User: The target is a CARD domain-containing protein from Pseudocrenilabrinae.

Target sequence: FAGASVAKNHFVDERRSKLIQRVSNITPILDDLLQKDFIDEEVYADIRAHKTSQEKMRNLLSHIVKDGDTSKEAFYQVLRKHQKMLIENLIQNSTK

Starting nanobody, numbered sequentially: EVQLVESGGGLVQAGGSLRLSCVASGITLSKIAVAWYRQPPGNERDWVATIHLDYIVYADSVKGRFTVSRDNAKNTLYLQMNSLEPEDTATYYCWDTDNYIWGQGTLVTVSS

A model of the two together, with the target as the first chain:
Amino acid sequence: FAGASVAKNHFVDERRSKLIQRVSNITPILDDLLQKDFIDEEVYADIRAHKTSQEKMRNLLSHIVKDGDTSKEAFYQVLRKHQKMLIENLIQNSTK
Amino acid sequence: EVQLVESGGGLVQAGGSLRLSCVASGITLSKIAVAWYRQPPGNERDWVATIHLDYIVYADSVKGRFTVSRDNAKNTLYLQMNSLEPEDTATYYCWDTDNYIWGQGTLVTVSS
């Protein structure tokens, strides 16, 4: 067991501001979360009604965090699918 | 063909420890995100912990008690469970998040 770094909090909590700032294409992420039943149609429509990607992400994170650790992990995996390079960069550069 | 096989479950008294193993074939565990989930009797599967690259994270309910590790030479993921409580009773699964493959599960029963 060498080289592993144990996060104090879940990735989506620790990287909240970076996710808000750097994730610009939210729609594929929302589609995937809806398909997986982690958000419902009402939440999906509400998030899409916001004008900026920052507000969309802010509101999405608010829903995800309220639903608990299993929802945070589901969101992390959807982020990895659609934003792989960004997510790997944020993991490797955790001290920045 | 990707396969994940969990083992190491059993009956243990509260306060005790168990170490679960998940042996993978058809994939290299160090190159993917792999997670532990558990399904308490009559309930849905809950996320327990994830390891991806050099990133490890735990659900709040297990922090400080459970430890994930990976042996790359054996292509095996471990879950060391300490200070077990009756609420930890569940079937434990490893999960390949990239290929959407579950193992068959290993039952852990914690008696009071």

Reply: All structures and binding outcomes here are predictions from modeled complexes, not measurements.

User: In the first trial, would the binder lose grip with I56P+D98K?

Reply: Yes, its predicted grip loosens sharply, and no reliable pose emerges. In CDR2, I56 forms backbone hydrogen bonds with target S5 and A7, while D98 in CDR3 makes a salt bridge with target R80. Proline lacks a backbone NH and lysine repels arginine, so either could be responsible.

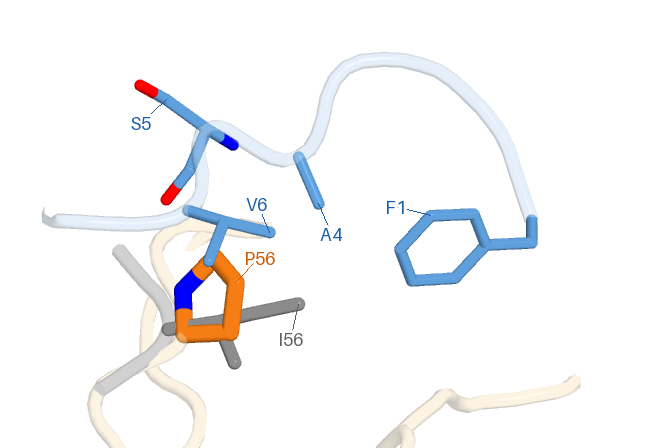
I56P overlaid on the earlier pose near target A4, S5 and V6, with the old side chain gray, the new one orange and target residues blue. Dashes in these pictures mark polar contacts in a single prediction; only those that persist from model to model count as bonds in the text.

User: Which direction does binding move with Y100Q?

Reply: Predicted binding stays about flat. Y100 in CDR3 only grazes target K81, and glutamine finds no lasting partner, so little seems to be at stake. The starting sequence remains the working design.

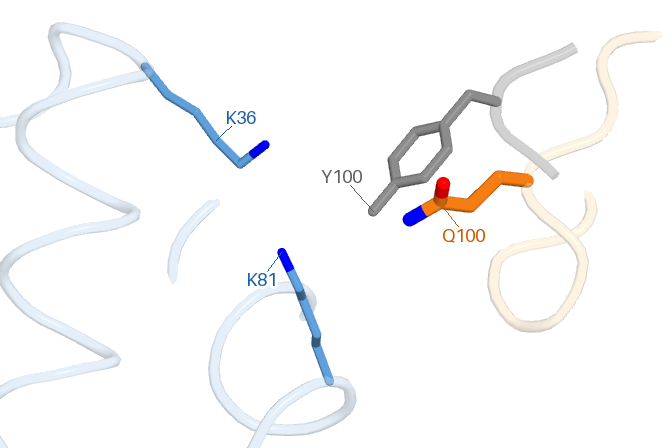
Y100Q with target K36 and K81.

User: What is the expected outcome of Y55I+I56M?

Reply: Probably much weaker binding, with no dependable pose. Y55 rests against target A7, F11 and I91 and hydrogen-bonds to the F11 backbone. Isoleucine offers neither its ring nor its hydroxyl, though the flexible methionine at 56 may also contribute.

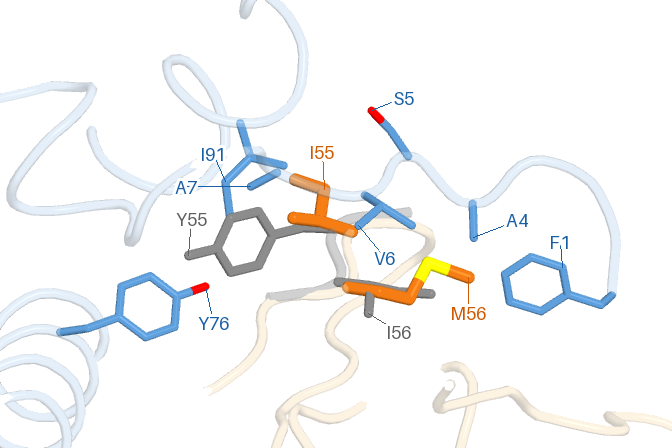
Y55I+I56M overlaid on the earlier pose near target V6, A7, Y76 and I91.

User: Explain what A33S+V57A does to binding.

Reply: It enhances predicted binding and becomes the working design. In CDR1, A33 brushes target R80, and serine lightly reaches Q77 too. V57 lies against target A7 and H10, whereas alanine holds no steady contact here. The contacts don't explain the gain, and neither replacement can be credited alone.

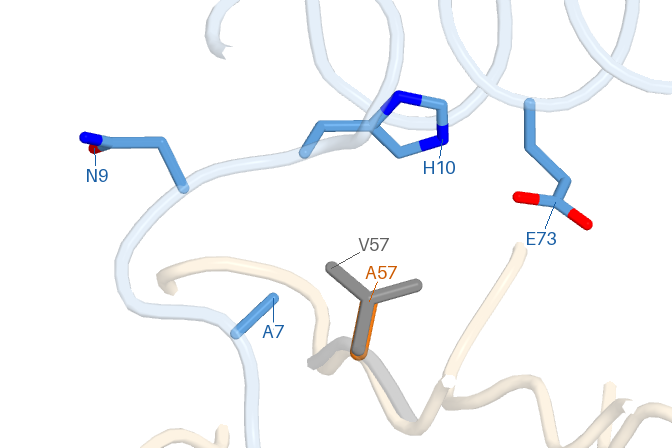
V57A with target A7, N9, H10 and E73.

User: Would Y55W+D98Q cost the binder its grip?

Reply: Yes, the modeled grip is far looser. Tryptophan still covers target A7 and F11 but loses tyrosine's hydrogen bond to the F11 backbone. Glutamine reduces the salt bridge with target R80 to a hydrogen bond. Either loss could matter.

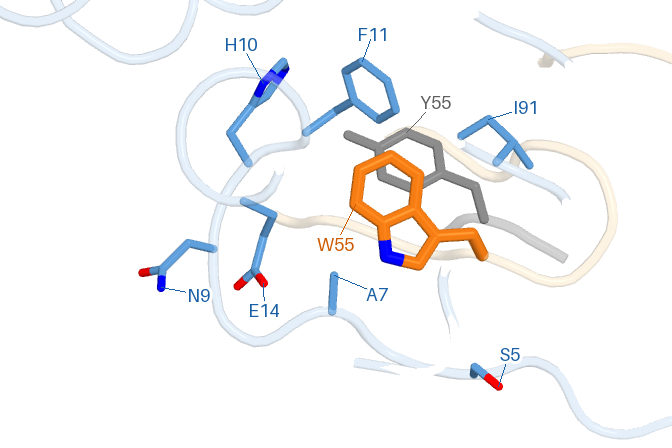
Y55W with target A7, H10, F11 and I91.

User: Which way does binding go with T97N?

Reply: Downward, in the prediction. T97 in CDR3 hydrogen-bonds to target Q77 and R80, while asparagine merely leans on Q77. New contacts appear elsewhere, including a salt bridge from binder D98 to target K84, so the cause is uncertain.

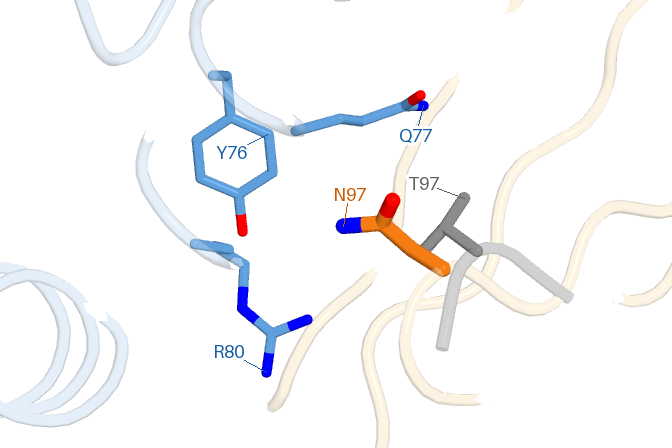
T97N with target Y76, Q77 and R80.

User: What should we expect from T97A?

Reply: Probably unchanged binding, so the working design keeps threonine. Alanine gives up the same hydrogen bonds but still touches target Q77, and binder S33 gains a hydrogen bond to it. Threonine's bonds thus look dispensable, and asparagine's problem may be its size or shape.

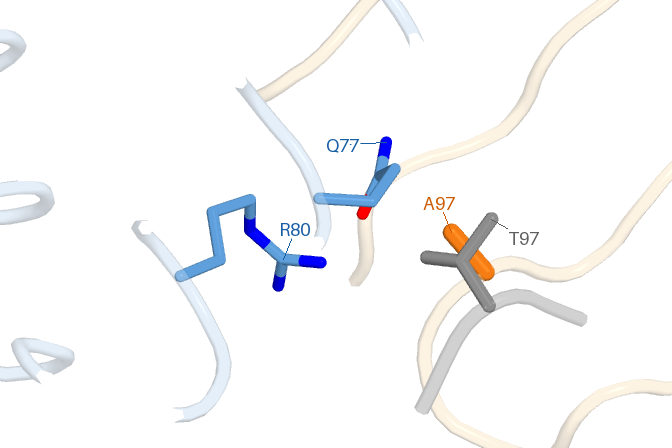
T97A with target Q77 and R80.

User: Explain the effect of I56P+Y58K.

Reply: It severely impairs predicted binding, leaving no trustworthy pose. Both original residues touch target V6, and I56 pairs with the backbone of target S5 and A7. Proline could disrupt that pairing, but losing the ring at 58 is an equally open explanation.

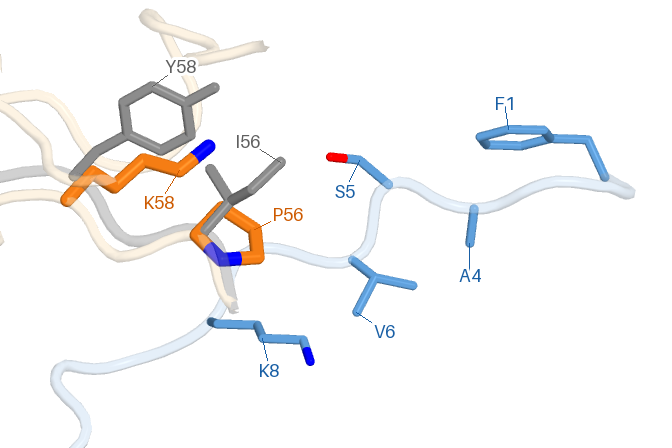
I56P+Y58K with target A4, S5, V6 and K8.

User: Would the grip slip with I32T+V34T?

Reply: No, it is predicted to tighten, and this becomes the working design. Neither CDR1 position steadily contacts the target, before or after. However, binder S33 between them now hydrogen-bonds to target Y76 and rests on R80. Binder Y37 gains a hydrogen bond to target Q77 as T97 loses one. The threonines may act indirectly by repositioning the loop.

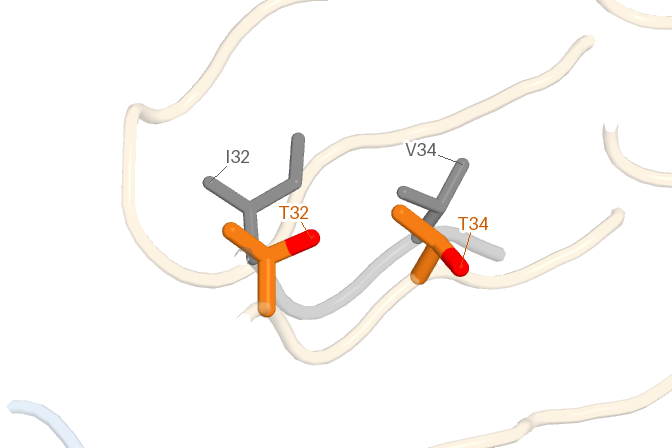
I32T+V34T, with no target residue close enough to draw.

User: Where does H52F take binding?

Reply: Upward, by prediction, and the working design adopts it. H52 in CDR2 hydrogen-bonds to target E88 and touches I91. Phenylalanine gives up that bond but nestles against R80, E88 and I91. A nonpolar ring plausibly suits this patch, formed by isoleucine and the carbon stems of two charged side chains.

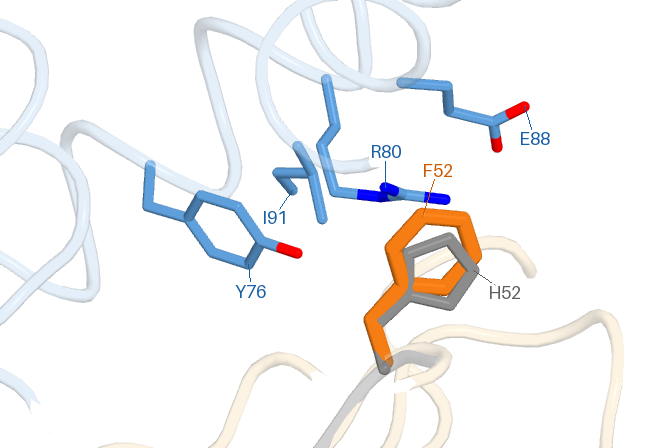
H52F with target Y76, R80, E88 and I91.

User: What is the likely outcome of A35K?

Reply: Probably greatly diminished binding. Binder A35 only just reaches target E73. Lysine does not pair with that glutamate: the binder takes a different pose, with the lysine bonding to target D37 and the backbone of target Q35. The original interface may have no room for it.

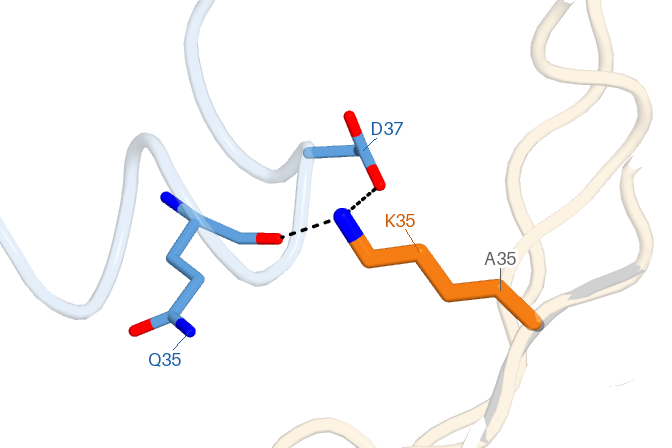
A35K with target Q35 and D37, the old binder overlaid on the new pose.

User: Explain what T97H+D98P does.

Reply: It greatly weakens predicted binding. Where threonine simply touches target Q77, histidine adds hydrogen bonds to R80 and the Q77 backbone. But proline removes the salt bridge with R80, and binder W95 loses its hydrogen bond to Q77. The missing charge is a plausible cause, though not isolated here.

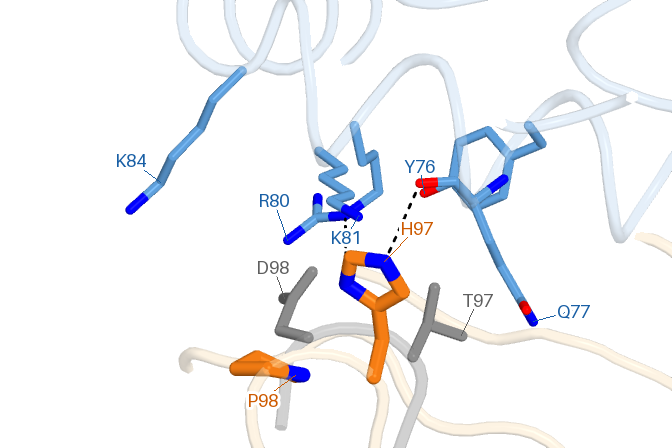
T97H+D98P with target Q77, R80, K81 and K84.

User: Would the binder lose grip with D98A alone?

Reply: Yes, the computed grip weakens drastically and no convincing pose remains. This single replacement removes the carboxylate that pairs with target R80. That salt bridge appears to far outweigh any repulsion from nearby target E88.

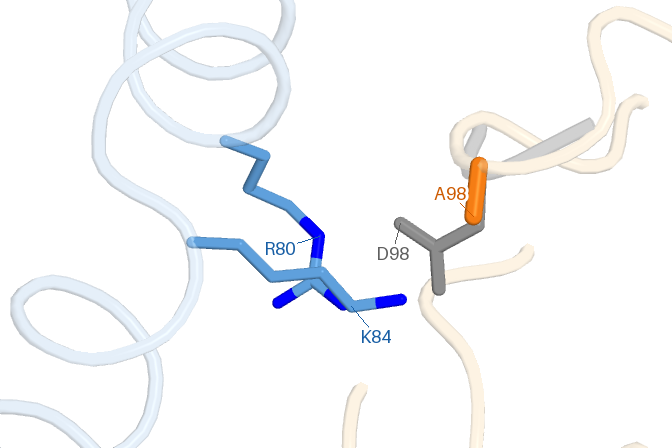
D98A overlaid on the earlier pose near target R80 and K84.

User: Which direction does binding move with T28V?

Reply: Essentially nowhere, in the model. Neither residue keeps contact with the target from this CDR1 position, so trading a hydroxyl for a methyl seems immaterial. The working design keeps T28.

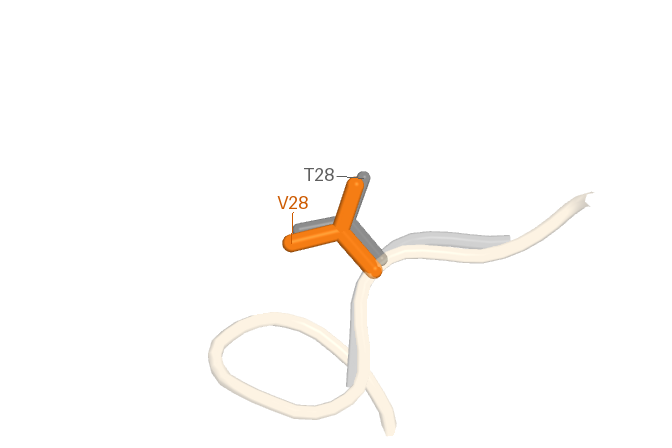
T28V, with no target residue near enough to show.

User: What outcome is expected for A57G?

Reply: Probably much poorer binding. In the current working design, A57 sits against target H10, whereas glycine only skims K8. Binder Y55 also loses contact with target Y76. Removing the methyl may both leave a gap and make CDR2 too flexible.

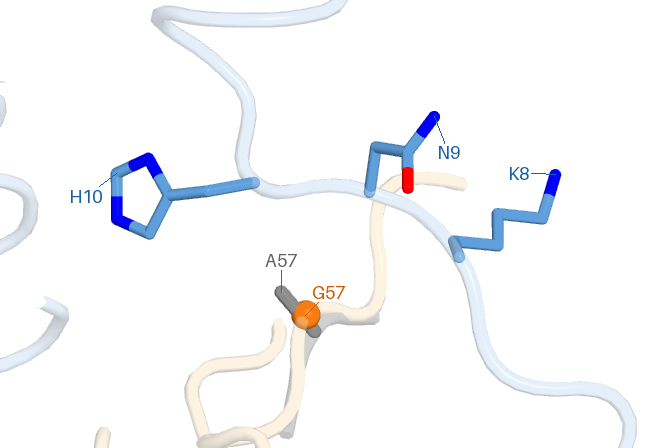
A57G with target K8, N9 and H10.

User: Explain how A59G+D98P affects binding.

Reply: It badly impairs predicted binding, and the pose becomes uncertain. Glycine removes the methyl that meets target D69, and proline removes the charge facing target R80. Given the D98A result, losing the aspartate may be enough, so this says little about position 59.

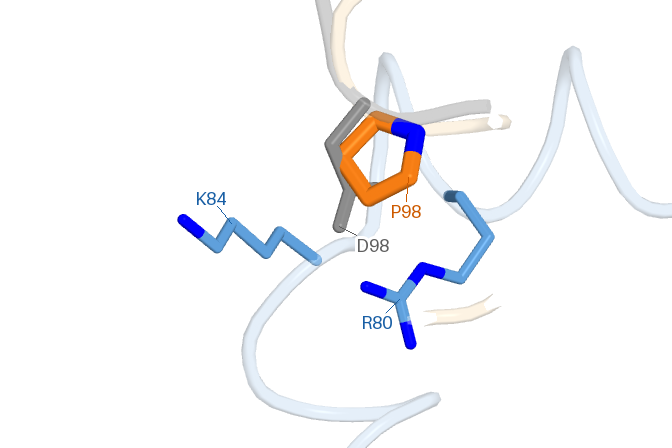
D98P with target R80 and K84.

User: Would F52H+L53I loosen the grip?

Reply: Yes, greatly, according to the prediction. Histidine hydrogen-bonds to target R80 and touches I91 but loses phenylalanine's broader contact. L53 lies against target Q92, while isoleucine only brushes target F1. Binder D54 and I56 regain backbone bonds to target S5 without rescuing the design. Undoing H52F probably contributes, but L53I may too.

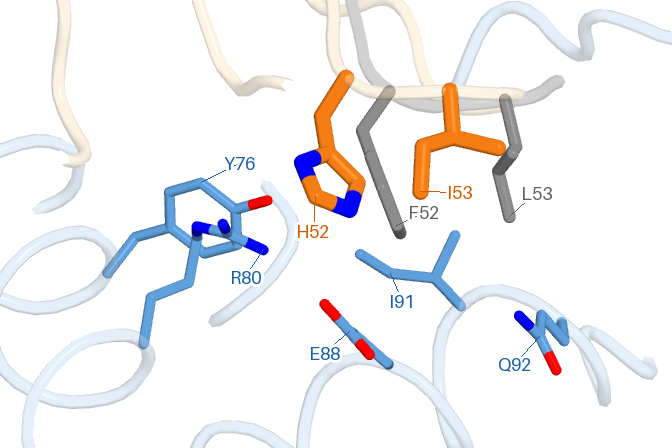
F52H+L53I with target R80, E88, I91 and Q92.

User: Which design is best overall?

Reply: The one carrying I32T+A33S+V34T+H52F+V57A, predicted to bind far better than the start, with a confidently modeled interface.

Final sequence: EVQLVESGGGLVQAGGSLRLSCVASGITLSKTSTAWYRQPPGNERDWVATIFLDYIAYADSVKGRFTVSRDNAKNTLYLQMNSLEPEDTATYYCWDTDNYIWGQGTLVTVSS

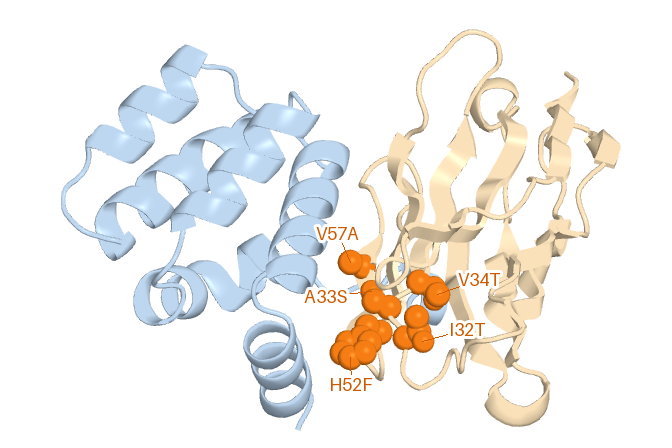
The final complex, with the target pale blue, the binder pale orange and side chains differing from the start as orange spheres.

User: What does this target want from a binder?

Reply: The predictions favor an acidic residue at binder position 98 facing target R80, since every variant lacking D98 fares far worse. They also favor phenylalanine over histidine at 52, against target R80, E88 and I91. Tyrosine at 55 appears well suited to covering target F11, Y76 and I91 while bonding to the F11 backbone, although it is never replaced alone.

Small side chains are favored at 35, at 57 beside target H10, and at 97 beside target Q77, where threonine and alanine both serve. The polar T32, S33 and T34 stretch is favored as a group, with S33 bonding to target Y76. In the framework, W47 meets target H10, D69 and E73, and Y37 bonds to Q77, though neither is varied.

The predictions argue against lysine at 35, glycine at 57, asparagine at 97 and, less certainly, proline at 56. Positions 28 and 100 tolerate the replacements tried.